Student: The target is a RelE/ParE family toxin from a gammaproteobacterial type II toxin-antitoxin system: MKPVRFLETARDDVRREKHYYRRISPDLAKQFQHALEIAVKSAATQPLAMQVIENEIRRWPLNTFPHGVLYRNEDDFILVLAVFHPKQAPERWQSLPRT

The starting binder is a nanobody: EVQLVESGGGLVQAGGSLRLFCAASGFTVGYDRMAWLRQAPGKRREWVADISTEGITEYADSVKDRFTISRDNAKNTVSLQMNSLKPEDTAIYFCARVERIVDFGDRVLEQTIDYWGQGTQVTVSS

The two are predicted to dock like this:
Amino acid sequence: MKPVRFLETARDDVRREKHYYRRISPDLAKQFQHALEIAVKSAATQPLAMQVIENEIRRWPLNTFPHGVLYRNEDDFILVLAVFHPKQAPERWQSLPRT
Amino acid sequence: EVQLVESGGGLVQAGGSLRLFCAASGFTVGYDRMAWLRQAPGKRREWVADISTEGITEYADSVKDRFTISRDNAKNTVSLQMNSLKPEDTAIYFCARVERIVDFGDRVLEQTIDYWGQGTQVTVSS
Repeated sequence: MKPVRFLETARDDVRREKHYYRRISPDLAKQFQHALEIAVKSAATQPLAMQVIENEIRRWPLNTFPHGVLYRNEDDFILVLAVFHPKQAPERWQSLPRT
Repeated sequence: EVQLVESGGGLVQAGGSLRLFCAASGFTVGYDRMAWLRQAPGKRREWVADISTEGITEYADSVKDRFTISRDNAKNTVSLQMNSLKPEDTAIYFCARVERIVDFGDRVLEQTIDYWGQGTQVTVSS
């Protein structure tokens, strides 16, 4: 399992989504956090399993939630770039880093 | 394409004020940490202020309480209000987009500037 690192803005994505789900119910926020942890661990364990979608970015889908973990496989770690909802505004996509 | 364009620089007397503006295109400033940097002649580029995606601001000790960074998401701009200007504030001022890499505990592991503008000159006369 490779070490995991995050863009600060990917951590911001997680906090925003957890806050949203917590306002619906605390249990839903816990389920989201658990699904996220599984997806991140899976990506770190099998970093090449998912296809590159663009710019060496891969997407690992969450179980039971529509989100994906956007990440890159770096030499010594995986870098989590975003936690992306499919209906998220295009502006968030434009903020993803390049090579 | 990402572009950052600074404006508002000029010549001002010590004790005066200026407001710098940074217009961003190709990305939305509200989704990134944004910063102001400056470079005086013969000196290294130094950090002045930054603003997080959540609006949390930080300042260099040398400008704290005199400068204010702000962001306008509707106009896609970042501003730097500079008050009580001193001759040592003379520099080219750059707007920048900051990338931070963090660990699980949000400890900053790496910080880089991935884009900056051409800069705007601020000259403070005594």

Where do they meet?

Tutor: The binder's CDR3 loop pairs backbone to backbone with target F6 and E8, where a strand leads into a helix carrying R11, D12 and R15. CDR2 meets that helix, while CDR1 reaches target E8, E91, R92 and S95. Numbering is sequential along each chain, not an antibody scheme. All structures and binding outcomes here are computed, not measured.

Student: The first candidate has F27Y and V102Y. Binder F27 grazes target Q94, while V102 pairs with target F6 and packs against F6, E8 and R11. Do you estimate that this strengthens, weakens or preserves binding?

Tutor: Weakens, by this estimate. Y27 has no stable contact. Y102 keeps the backbone pairing and hydrogen-bonds to E8, but stops packing against F6. Its ring may fit poorly, though either change could be responsible. The start remains the working design.

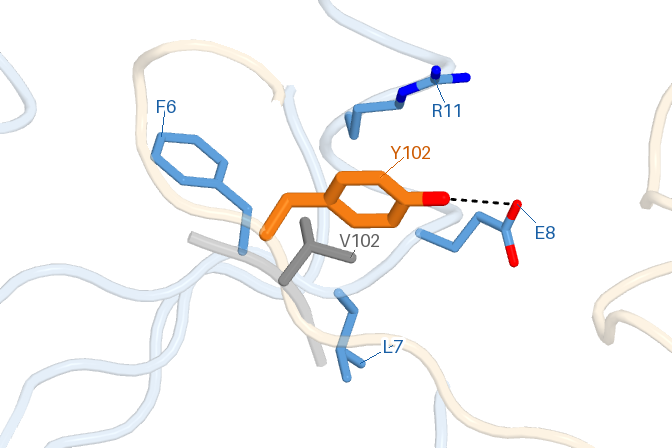
V102Y beside target F6, E8 and R11, with the old side chain gray, the new one orange and target residues blue. Only one of the repeated predictions is pictured each time, with dashes for its possible hydrogen bonds; the discussion ignores those that don't recur across predictions.

Student: Binder R100 meets target E8 through a backbone hydrogen bond, packing and a salt bridge. Does R100Y disrupt the association?

Tutor: Yes, predicted association is severely disrupted. The candidate has no reliable placement on the target. Tyrosine cannot form a salt bridge, so the lost positive charge is a likely cause.

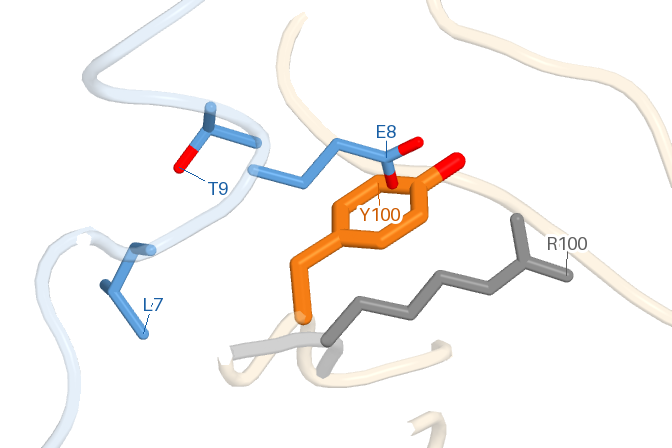
R100Y overlaid on the earlier design's pose, near target L7, E8 and T9.

Student: Binder R33 also forms a salt bridge with target E8, and binder E54 bridges to R15 while close to the like-charged D12. Is R33V with E54Q better, worse or a tie?

Tutor: Far worse, as predicted, with no dependable bound arrangement. Each change removes a charge used in a salt bridge, which may explain it, but their effects cannot be separated.

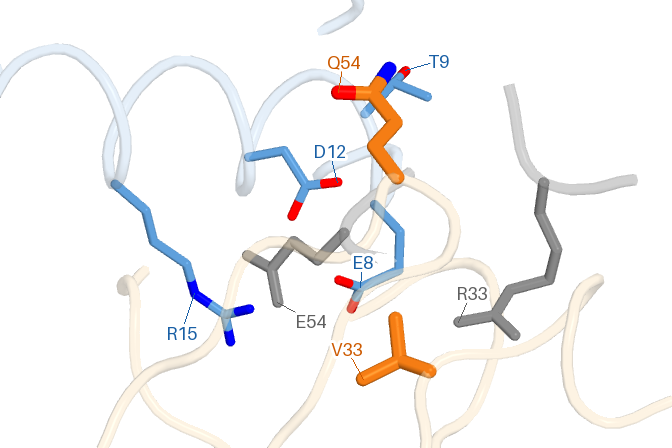
R33V and E54Q with target E8, T9, D12 and R15.

Student: Binder D32, in CDR1, hydrogen-bonds to target S95. Does D32N favour binding or disfavour it?

Tutor: Favours it, in the model. N32 makes that bond too, so the contacts don't explain the gain. Shedding a negative charge may help on a loop facing target E8 and E91. D32N enters the working design.

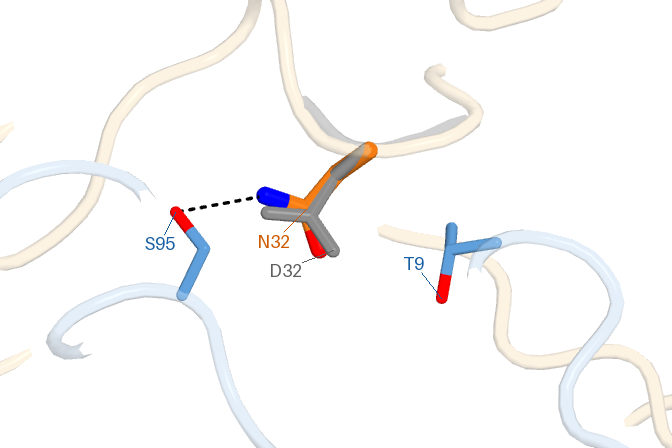
D32N beside target T9 and S95.

Student: Binder T53 hydrogen-bonds to target D12, and binder D106 forms salt bridges with R11 and R15. Does T53S with D106G improve binding?

Tutor: No, it's predicted to be roughly neutral. Serine's hydroxyl keeps the D12 bond, while G106 only brushes R11. Those bridges may contribute little, as often happens when water competes for charges. Neither change is kept.

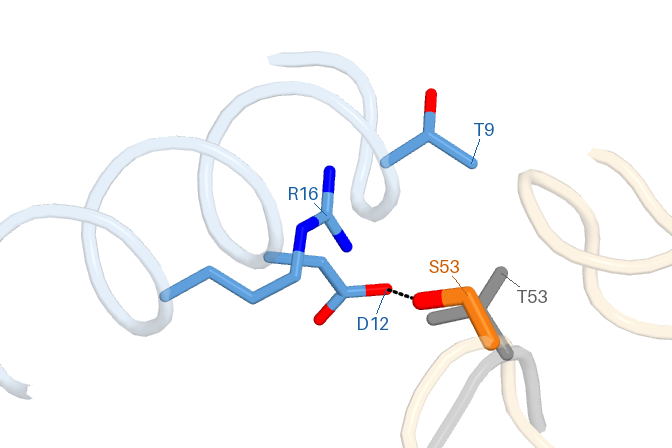
T53S beside target T9, D12 and R16.

Student: Binder D103, in CDR3, hardly reaches target F6. Would D103R compromise the binder's hold?

Tutor: Yes, the predicted hold suffers badly, and no trustworthy pose emerges. The old contact doesn't explain this. Reversing the charge might repel the target's arginines or alter the loop's shape.

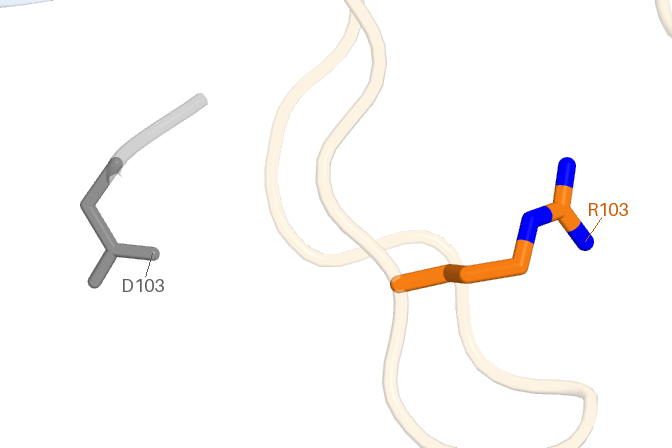
D103R overlaid on the earlier design's pose, with no target residue close enough to draw.

Student: Binder Y31 rests against target E91 and R92, and binder V102 against F6 and E8. What is your estimate for Y31K with V102R?

Tutor: Binding weakens, by this estimate. K31 merely skims target T9. R102 keeps the backbone pairing and bridges to E8 but gives up packing against F6, and binder N32 loses its S95 bond. The new charge pair apparently cannot offset these losses.

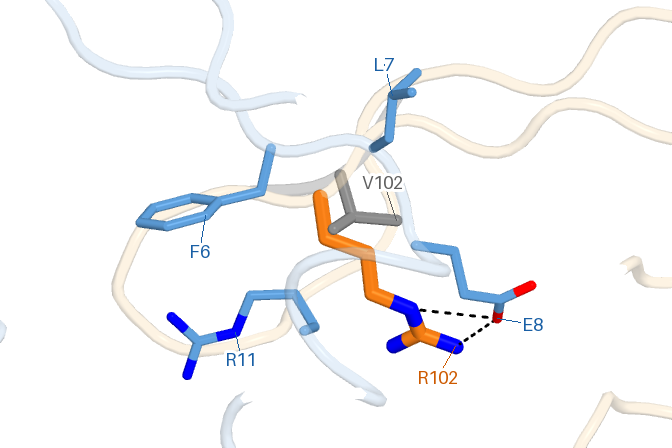
V102R beside target F6, E8 and R11.

Student: Binder E54 sits by target D12 and R15, and R100 is paired with target E8. Does E54D with R100Y disrupt the association?

Tutor: Yes, modelled association is heavily disrupted, leaving no credible pose. R100Y does that alone, so this says little about shortening the acid at 54.

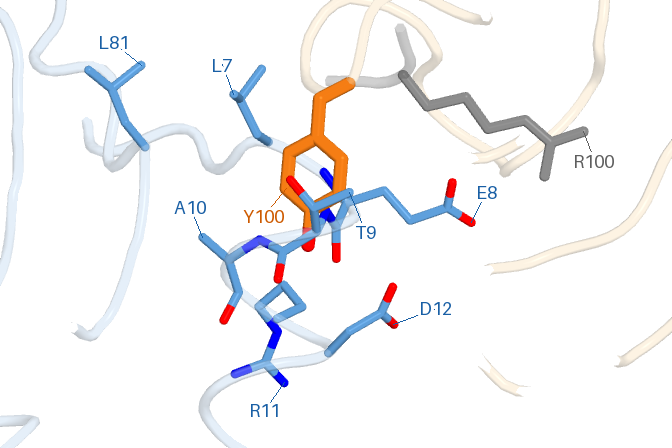
R100Y overlaid on the earlier design's pose, near target residues including E8, R11 and D12.

Student: Y31F removes the hydroxyl from the binder ring lying against target E91 and R92. Better, worse or tie?

Tutor: A predicted tie. F31 keeps both contacts and adds target R16, suggesting that the ring does the packing and the hydroxyl is dispensable. The working design keeps Y31.

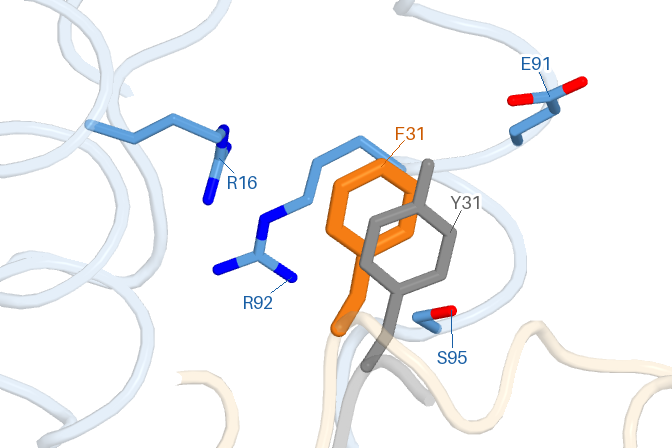
Y31F among target R16, E91, R92 and S95.

Student: Y31P replaces that same ring on E91 and R92, and E99D shortens a CDR3 residue touching target L7. Does the pair favour binding or disfavour it?

Tutor: Strongly disfavours it, in the prediction, and the binder's position becomes uncertain. Proline removes the aromatic surface and constrains the backbone, while aspartate has less reach. Either could matter.

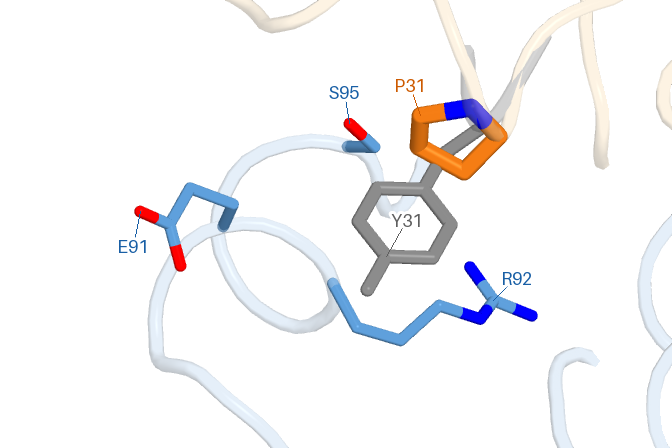
Y31P overlaid on the earlier design's pose, near target E91, R92 and S95.

Student: Binder V102 packs against target F6 and E8. Does V102K alone improve binding?

Tutor: No, it makes predicted binding worse. K102 keeps the backbone pairing and bridges to E8, but lies near the positive target R15, and binder N32 loses its S95 bond. Like tyrosine and arginine, lysine gives up packing against F6, so a compact nonpolar side chain probably fits better.

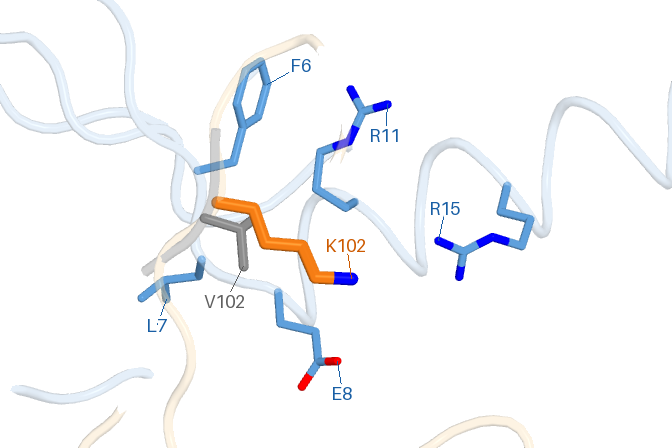
V102K beside target F6, E8, R11 and R15.

Student: Binder T28 has a backbone hydrogen bond to target S95. Binder F104 has one to R11 and leans on F6. Would T28Y with F104W compromise the hold?

Tutor: Unlikely; the hold is expected to tighten. Y28 packs against target E91 and Q94 and hydrogen-bonds to Q94. W104 keeps the old contacts and reaches target E37 and V40, though binder N32 loses its S95 bond. The larger rings probably bury more surface, but neither earns sole credit. Both join the working design.

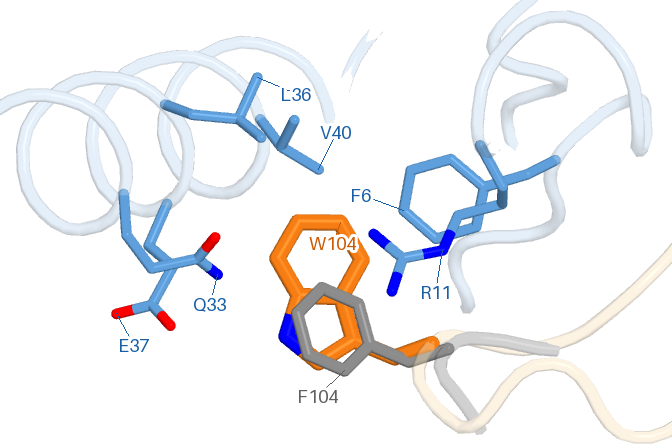
F104W among target residues including F6, R11, E37 and V40.

Student: Binder R33 bridges to target E8, and V102 now touches target F6, E8 and R11. Does R33K with V102I disrupt the association?

Tutor: Yes, severely, according to the prediction. I102 keeps valine's contacts, but K33 finds no lasting partner, and binder Y28 lets go of Q94. The lost bridge is the likelier cause, though it isn't isolated. Lysine keeps arginine's charge but lacks its reach and its forked hydrogen-bonding tip.

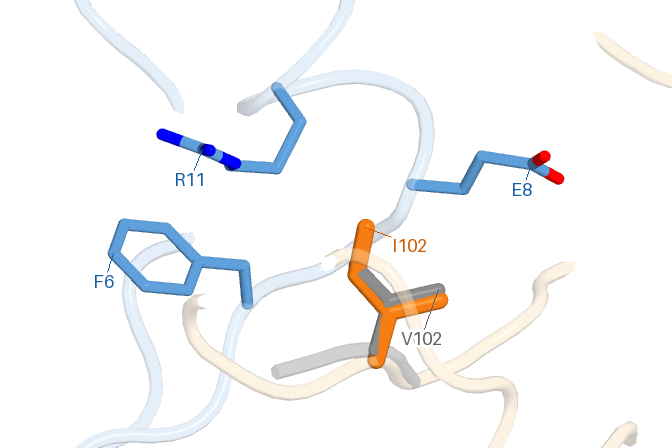
V102I beside target F6, E8 and R11.

Student: Binder Y28 lies against target E91 and Q94, hydrogen-bonding to the latter. How would you tag Y28P: better, worse or tie?

Tutor: A tie, as computed. P28 retains only the E91 contact, so Q94 seems optional. That hints, without proving it, that W104 matters more in the earlier pair. Y28 stays.

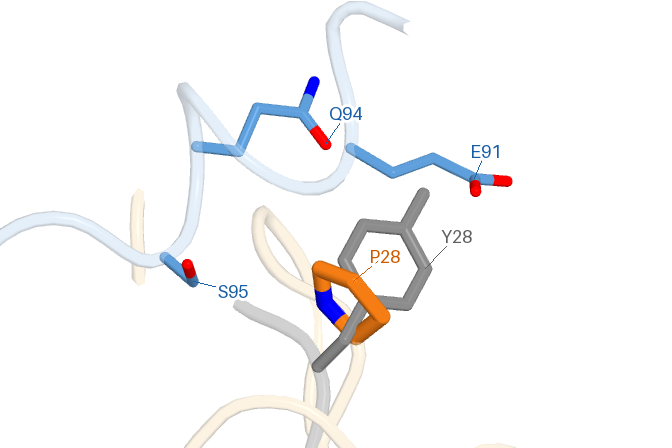
Y28P beside target E91, Q94 and S95.

Student: Binder E99 rests against target L7. Does E99V favour binding or disfavour it?

Tutor: Favours it, by prediction. V99 packs against target P97 instead, while binder Y28 loses its Q94 bond and V102 its R11 contact. Glutamate has no salt bridge here, so a nonpolar side chain plausibly suits these leucine and proline neighbours better. E99V joins the working design.

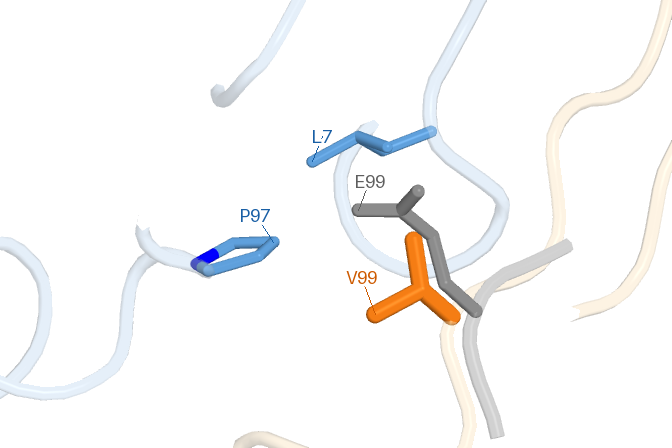
E99V with target L7 and P97.

Student: Binder L109, in CDR3, lies against R5 on the target's strand. Does L109F improve binding?

Tutor: No, modelled binding gets worse. F109 still touches R5, so the contacts offer no explanation. The larger, rigid ring may simply fit less comfortably.

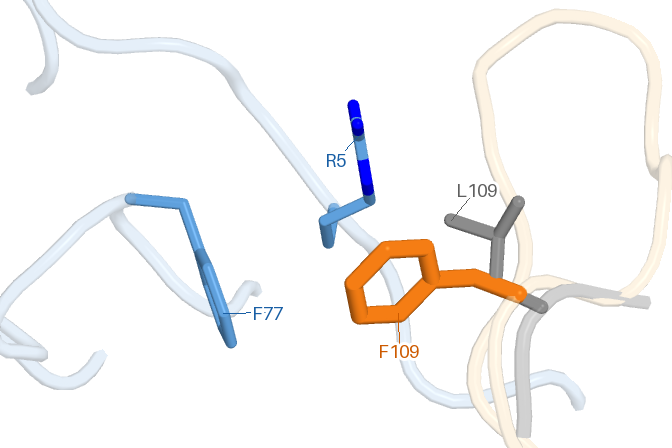
L109F beside target R5 and F77.

Student: Binder F27 now packs against target S95, and R100 still holds target E8. Would F27W with R100Y compromise the hold?

Tutor: Yes, the expected hold is far weaker, with no convincing pose. Every candidate carrying R100Y fares this way, so F27W cannot be judged separately.

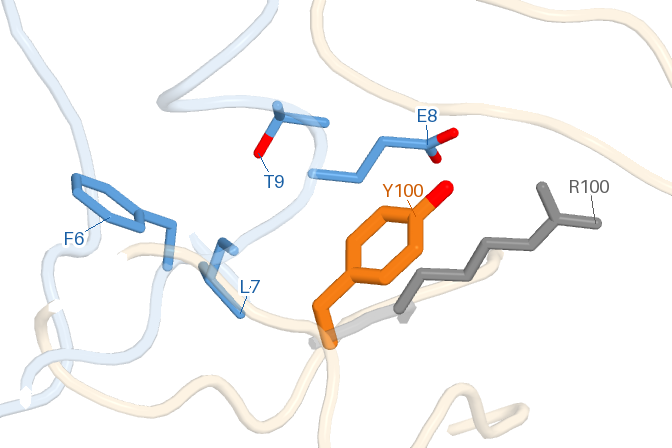
R100Y overlaid on the earlier design's pose, near target F6, L7, E8 and T9.

Student: L109I moves the branch point of the binder side chain touching target R5. Does it strengthen, weaken or preserve binding?

Tutor: Preserves it, by this estimate. I109 also lies against R5, suggesting that an aliphatic side chain of this size suffices. L109 stays.

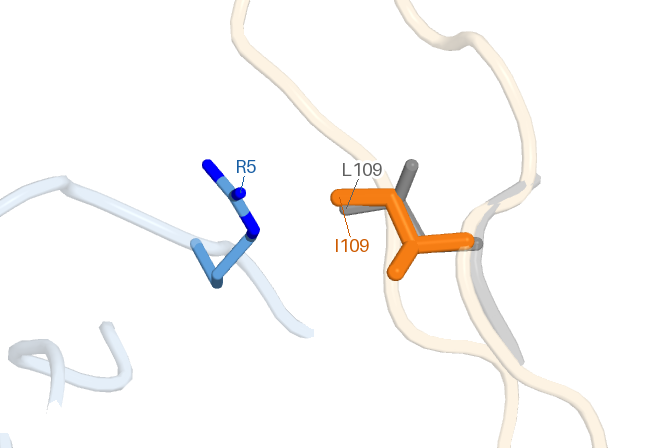
L109I beside target R5.

Student: Which design is best overall?

Tutor: The working design carrying T28Y, D32N, E99V and F104W. Its interface is confidently modelled, and it is predicted to bind far better than the start: EVQLVESGGGLVQAGGSLRLFCAASGFYVGYNRMAWLRQAPGKRREWVADISTEGITEYADSVKDRFTISRDNAKNTVSLQMNSLKPEDTAIYFCARVVRIVDWGDRVLEQTIDYWGQGTQVTVSS

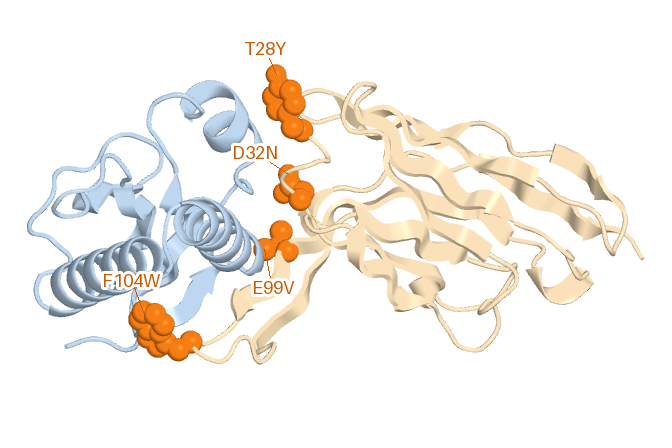
The whole final complex, with the target pale blue, the binder pale orange and side chains that differ from the start as orange spheres.

Student: So what does this target want from a binder?

Tutor: The predictions favour a CDR3 backbone paired with target F6 and E8, and arginines at binder 100 and probably 33 to meet E8's charge. Around that core they favour nonpolar packing: valine at 99 against target P97, valine at 102 against F6, and leucine or isoleucine at 109 against R5. Binder I101 touches target R5 and L79, but is never varied. Tryptophan at 104, reaching target E37 and V40, is favoured together with tyrosine at 28, where proline also serves. Elsewhere in CDR1, asparagine beats aspartate at 32, and either tyrosine or phenylalanine suits 31.

The predictions disfavour tyrosine at 100, arginine at 103, phenylalanine at 109 and lysine at 102, probably along with other long or bulky residues there. They also suggest judging each salt bridge separately: those from binder 106 appear expendable, while adding one at 102 at the cost of packing against target F6 looks a poor trade.